# Nanobody substitutions against a methionine synthase-like protein

Target, the cobalamin-dependent methionine synthase-like protein from Alkalibaculum bacchi: MEKRIFTEIPFVIDLEVLNERMKLRNNKRMLETLEELIKQAEAVAKPKAIYIEALIQELKEDYITIGETQFNSKNLAENVKGVDMVFPYIITSGVEVEALTKEMDDLLDQFLFDGIKTEILLCATDFISQDIKNKYGYEEITYEIPGSLEGWDMLEQKKLFALFGDVEGDIGVKLSDSNIMYPGKSVSGIYFRKVE

Starting nanobody: QVQLVESGGGLVQAGGSLRLSCAASGRTDEIGTMGWFRQAPGKERESVAAISRSGSRTHYADSVKGRFTISRDNSKNTVYLQMNSLKPEDTAVYYCAARGLIRTGPAGGWDYWGQGTQVTVSS

Computed backbone of the complex, before any changes:
């Protein structure tokens, strides 16, 4: 299993994306505040990710094995039929931009900045999924997430993290005992080629 | 749906310049960020530059920073890549790409791609 670590993922924040997603309806004052907050985020943000290039070691009706770790889910096993390689991932907006949140007391600023952090995370996921597609020549990629896929228990997120070793040291992401990631704008799961 | 068509590729001597254009057509109101990628023979496709819908925010790969400039004219639905001080290692097929404004999950990436235009830089 080969690990890939990214510590400063490039991103471009599109103001019109934020306007639409947060339903700001072109409110000039909100957009002006948003631009100022984007500049603050751009000055510090270092979105990060780690992913593994892994062959599926075992594929059975009700589990798959990646490395030495067994993931128990019938639906996961069904959804990865037809692929031989999977890409477990953890992607984050990063501790740097999250630290700025602690300095914000204004509720409007907090709301707008939450939207900015989400966009940074989504840019990072776009970058990583495209990196995988570029490397392997895939046309489309899909994903599954512990706790989101029916029949794949959220508690298995700890098994997913265990594949990576020192995640906090590599990309600054912690997983709590209750399966909550810090920074909160982080995602984890498994990418794989979309089978036609 | 969106179609992207590149133009402006060709053969140029090292130190020279080229300007690539990418015209977008179709449902251009759904396009957000646009950018350029390139792929040299035997190499992975790589990002070169990106520009936000308004044109106010850009990003460049380190290998082209200071030499290439991305720009956008929304009245013509066209994005440009001005390439100055070209080097033989810039030889590649250059692809225009675009993201949609709205995405809902972590498997996004770049939704629309052009056919590519060849850039060859001779020494």

The site spans a target loop around Asp14, helices bearing Glu16, Glu42 and Asp126, and strands bearing Tyr143 and Tyr191. Numbering is sequential along each chain, with no antibody scheme applied. All structures and binding changes here are computed predictions, not measurements. Each candidate carries substitutions in the nanobody and is compared with the baseline, the best design so far.

## R103V

R103V is expected to hurt badly. In CDR3, Arg103 forms salt bridges with target Glu119 and Asp126 and rests against Leu122. Valine has neither the charge nor the reach, which may be why the candidate yields no reliable complex.

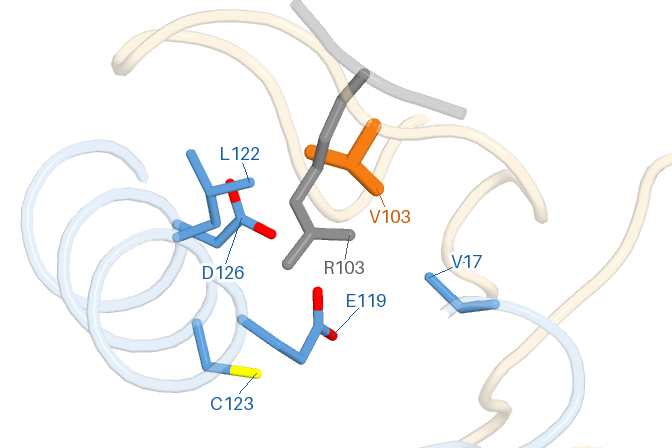
R103V near target Glu119, Leu122 and Asp126, with the old side chain gray, the new one orange and target residues blue. Throughout, dashed lines are the polar contacts of just the one model drawn; the description keeps to bonds found in a majority of the models.

## L101F

L101F is expected to make little difference. Leu101 in CDR3 lies against target Glu16 and Val17, and the larger phenylalanine also reaches Glu20, while binder Ala107 loses touch with target Ile141. The ring seems to fit without net benefit, so leucine stays.

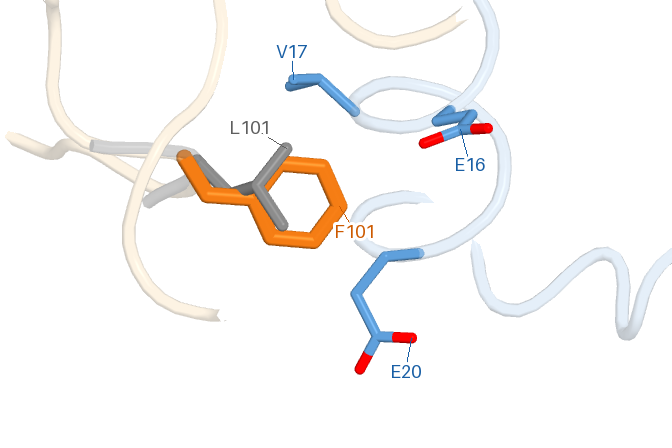
L101F beside target Glu16, Val17 and Glu20.

## R53G and L101D

Together, R53G and L101D are expected to hurt severely, and no dependable pose emerges. Glycine removes the salt bridge from CDR2's Arg53 to target Glu16, while aspartate puts a negative charge near that same glutamate. Either could be responsible.

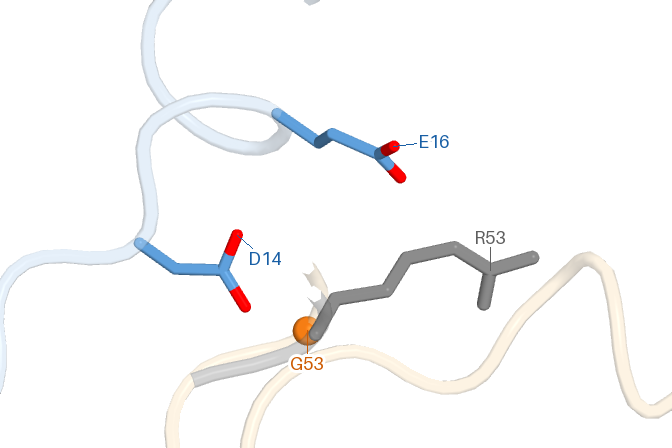
R53G overlaid on the baseline pose, with target Asp14 and Glu16.

## R57L

R57L is expected to hurt greatly. Arg57 in CDR2 lies along target Ile38 and pairs with Glu42. Leucine could supply nonpolar contact but no salt bridge, and the binder's placement becomes uncertain, suggesting that the charge matters.

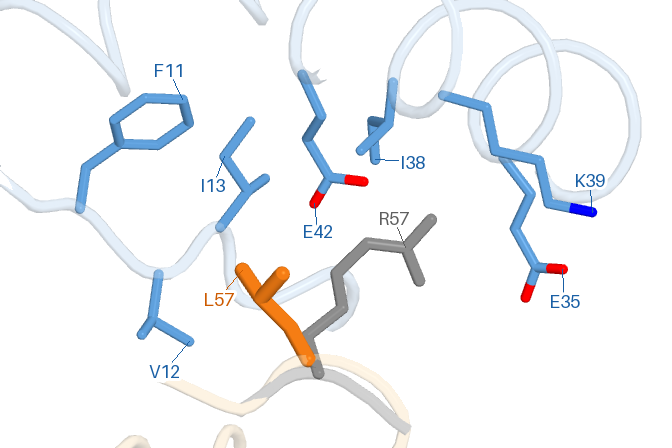
R57L overlaid on the baseline pose, near target Glu35, Ile38 and Glu42.

## R57F and A107H

Combining R57F with A107H is expected to hurt heavily, with no trustworthy pose to inspect. Phenylalanine also gives up the pairing with target Glu42. Histidine adds bulk where CDR3's Ala107 meets target Ile141 and Tyr143, but its share cannot be separated.

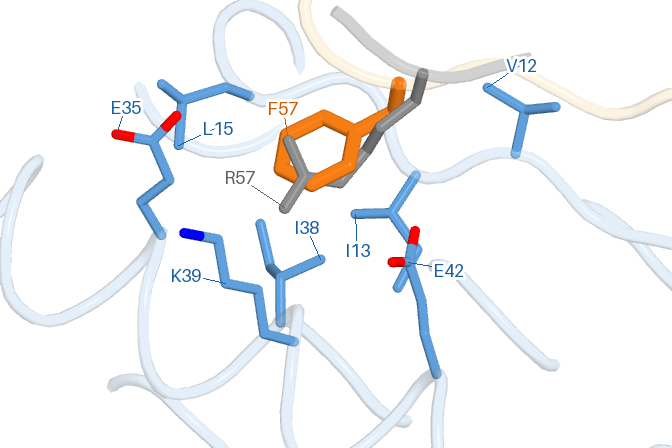
R57F among target Glu35, Ile38 and Glu42.

## P106N and G108N

P106N with G108N is expected to help, and both CDR3 substitutions enter the baseline. Like the proline, Asn106 contacts target Thr125 and Tyr143 and makes a backbone hydrogen bond to Tyr191. Gly108 only grazes the target, whereas Asn108 makes a backbone hydrogen bond to its Lys133.

Target Asp126 loses its packing with binder Arg103 and its hydrogen bond with Gly109. The loop may settle more favorably overall, though neither substitution can be credited alone.

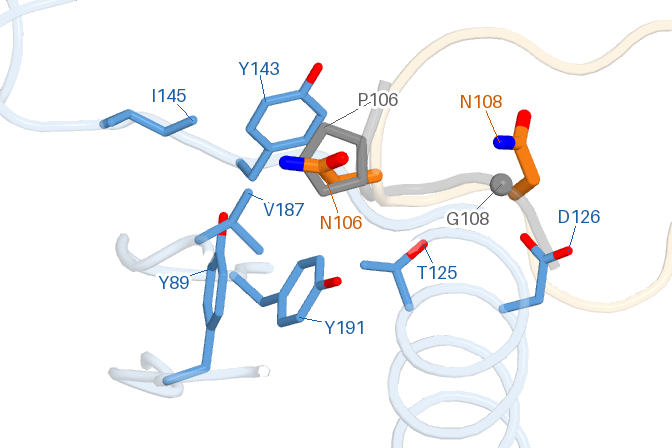
P106N and G108N, with target Thr125, Asp126, Tyr143 and Tyr191.

## T33V and A107F

This candidate, T33V plus A107F, is expected to hurt. Thr33 in CDR1 sits against target Val12, which valine scarcely reaches. Phe107 trades target Ile141 for Thr125 and a backbone hydrogen bond to Ser129, while binder Asn106 loses its hold on target Thr125, Tyr143 and Tyr191. The ring may displace its neighbor, although valine could also contribute. Neither is kept.

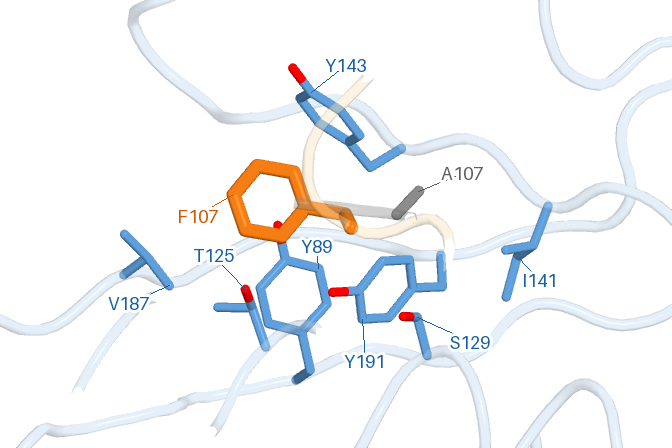
A107F among target Thr125, Ser129, Tyr143 and Tyr191.

## R99K

R99K is expected to help and joins the baseline. Lysine preserves this CDR3 position's packing and salt bridge with target Asp126. Elsewhere, binder Thr33 gains backbone and side-chain hydrogen bonds to target Asp14, and framework Phe37 gains contact with target Gln130. The slimmer cation may let the surrounding interface seat better.

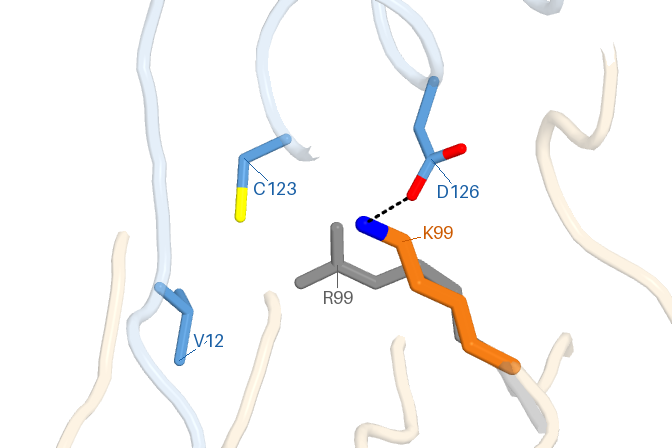
R99K with target Val12, Cys123 and Asp126.

## T33V and N106D

Pairing T33V with N106D is expected to hurt considerably. Val33 touches target Asp14 but loses threonine's hydrogen bonds to it. Asp106 retains target Tyr143 while losing Thr125 and the bond to Tyr191. Both the missing hydroxyl and the added charge are plausible causes.

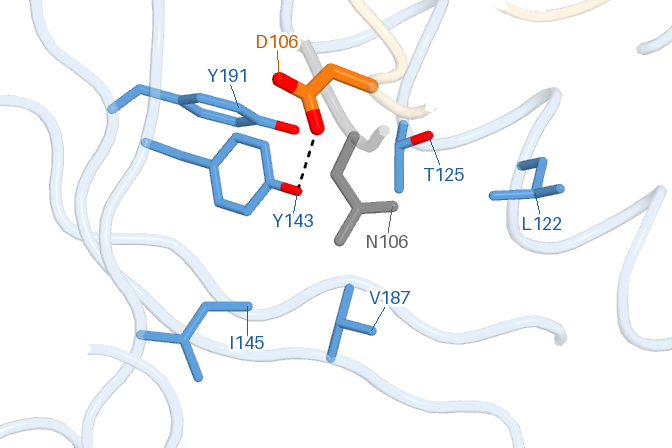
N106D near target Thr125, Tyr143 and Tyr191.

## R57S and I102Y

R57S and I102Y are expected to hurt sharply, leaving the pose unresolved. In this baseline, Arg57 bridges to target Glu35 and Glu42 and lies against Ile13 and Ile38, a span that serine cannot cover. Ile102 in CDR3 has no consistent target contact, so tyrosine's role is unclear.

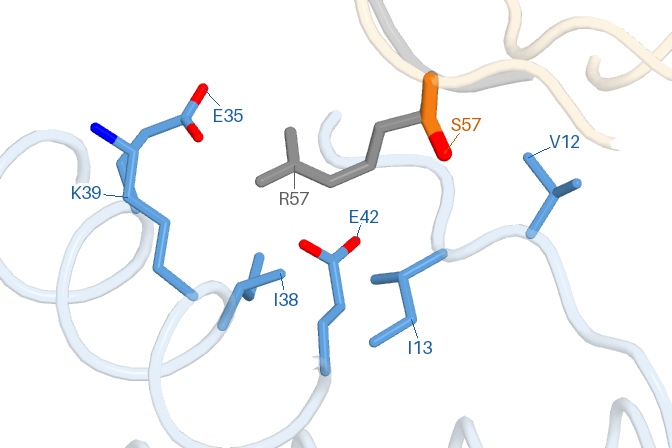
R57S overlaid on the baseline pose, near target Ile13, Glu35, Ile38 and Glu42.

## S52M and A107M

S52M alongside A107M is expected to hurt a great deal, and no convincing complex forms. Ser52 in CDR2 sits against target Asp14, and Ala107 against target Ile141, Tyr143 and Tyr191. A long methionine could crowd either spot.

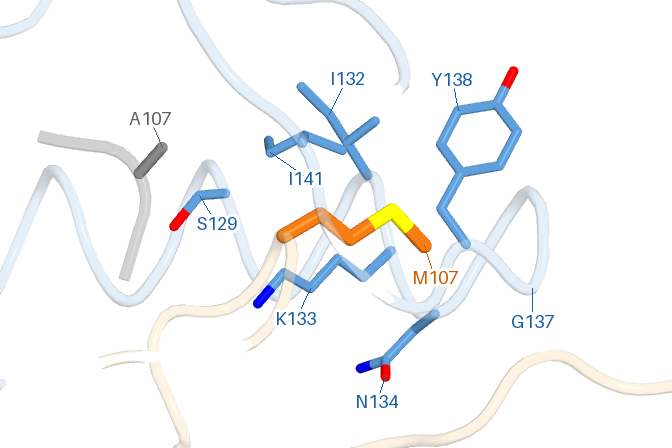
A107M overlaid on the baseline pose, near target Ser129, Lys133 and Ile141.

## T33K and G105W

The T33K and G105W candidate is expected to hurt severely, with no credible placement. Lysine could in principle pair with target Asp14, but it replaces a short residue already hydrogen-bonded there. Tryptophan may strain CDR3 where Gly105 just brushes target Tyr143.

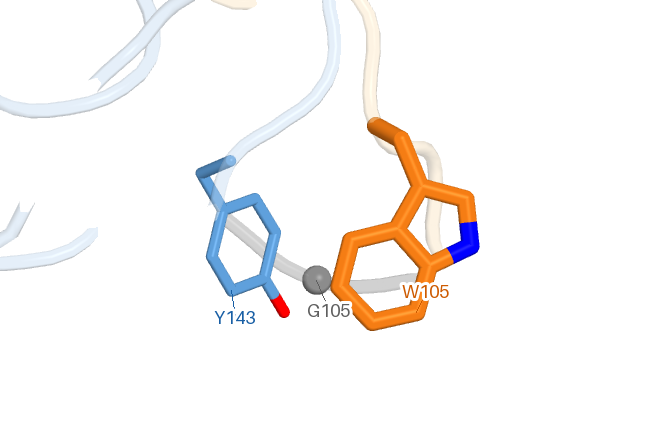
G105W overlaid on the baseline pose, beside target Tyr143.

## R53K and G100E

R53K with G100E is expected to help, and both are carried forward. Lys53 keeps arginine's backbone hydrogen bond to target Asp14 and its contact with Glu16. Position 100 in CDR3 makes no lasting target contact before or after, and binder Arg103 shifts its packing from target Leu122 to Asp126. These contacts do not explain the gain.

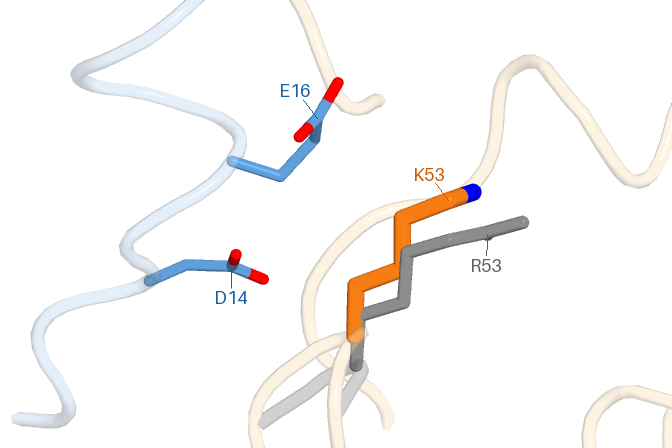
R53K beside target Asp14 and Glu16.

## S52T and L101F

S52T plus L101F is expected to leave binding about the same. Thr52 keeps target Asp14 and adds Val12, and Phe101 again extends to target Glu20, but binder Arg57 slips off target Ile38. The added bulk appears merely tolerated, and the baseline stands.

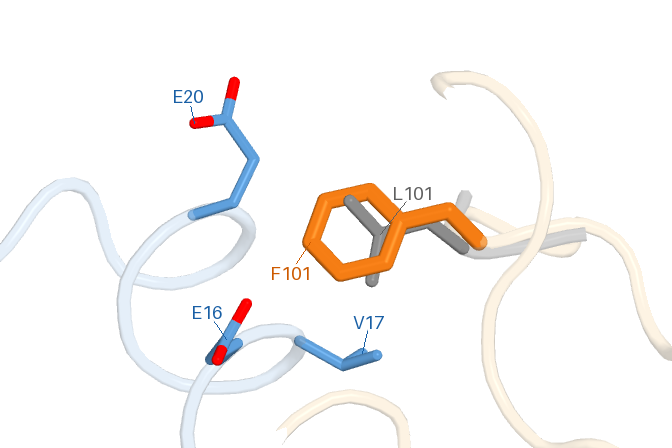
L101F with target Glu16, Val17 and Glu20.

## L101M and R103Y

L101M and R103Y are together expected to hurt badly, and the pose becomes unreliable. Methionine keeps a nonpolar side chain for target Glu16 and Val17, but tyrosine cannot make arginine's salt bridges to target Glu119 and Asp126. Given R103V, the lost charge is the likelier cause.

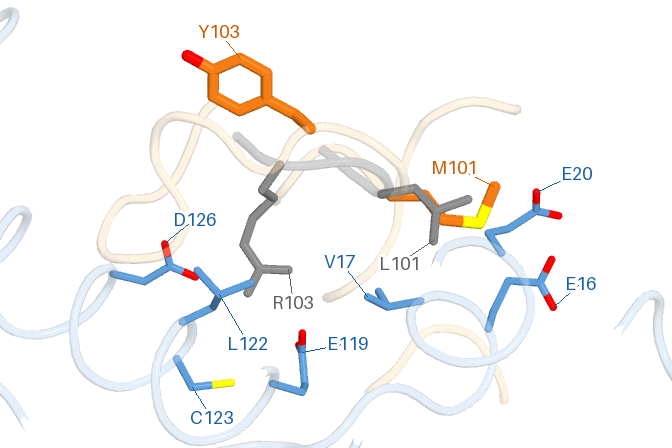
R103Y and L101M overlaid on the baseline pose, near target Glu16, Val17, Glu119 and Asp126.

## N106D and N108D

N106D with N108D is expected to hurt greatly. Asp106 gains a hydrogen bond to target Thr142 and still touches Tyr143, but loses Thr125 and the backbone bonds to Tyr143 and Tyr191. Asp108 keeps the bond to target Lys133, while binder Ala107 leaves target Ile141 and Thr142. Extra negative charge near target Asp126 may unsettle the loop.

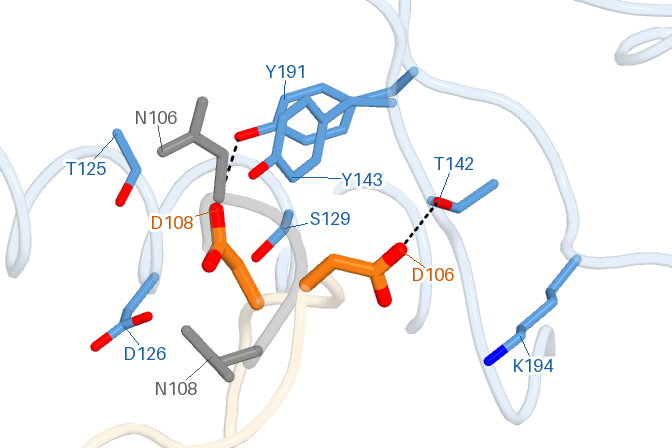
N106D and N108D near target Asp126, Thr142, Tyr143 and Tyr191, with the baseline binder overlaid on the new pose.

## The resulting design

The best design carries R53K, R99K, G100E, P106N and G108N. It is predicted to bind far better than the starting nanobody, with a confidently modelled interface.

Final nanobody: QVQLVESGGGLVQAGGSLRLSCAASGRTDEIGTMGWFRQAPGKERESVAAISKSGSRTHYADSVKGRFTISRDNSKNTVYLQMNSLKPEDTAVYYCAAKELIRTGNANGWDYWGQGTQVTVSS

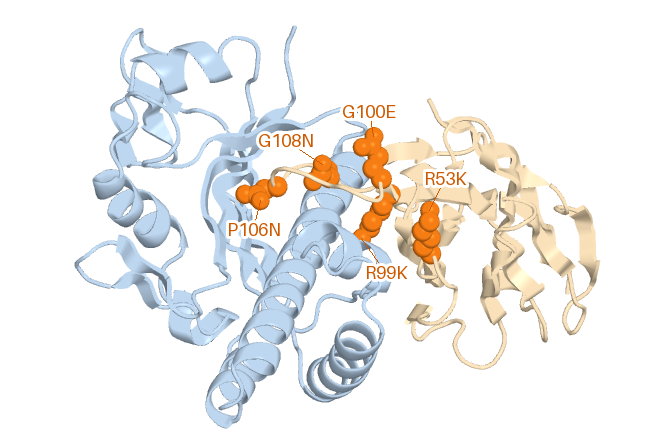
The final complex, with the target pale blue, the binder pale orange and the side chains that differ from the start as orange spheres.

## What this target wants

The predictions favor long, positive side chains facing the target's acidic helices: Arg57 toward Glu35 and Glu42, Arg103 toward Glu119 and Asp126, and lysine over arginine at 99, toward Asp126. Lys53 suits the spot by target Glu16, though it is tested only with Glu100.

Around target Asp14, they favor the hydrogen-bonding Thr33 and a small residue at 52, while position 101 accepts leucine or phenylalanine. Near the target's strands, they favor a small Ala107 between neutral, polar Asn106 and Asn108. Binder Phe37, Trp110 and Trp113 against target Gln130, and Arg45 against target Asn134, complete much of the interface but remain untested.

Above all, the predictions argue against removing the charge at 57 or 103. Aspartate at 106, bulk at 107 and replacing Thr33 also look unfavorable, although each is seen only in combination with another substitution.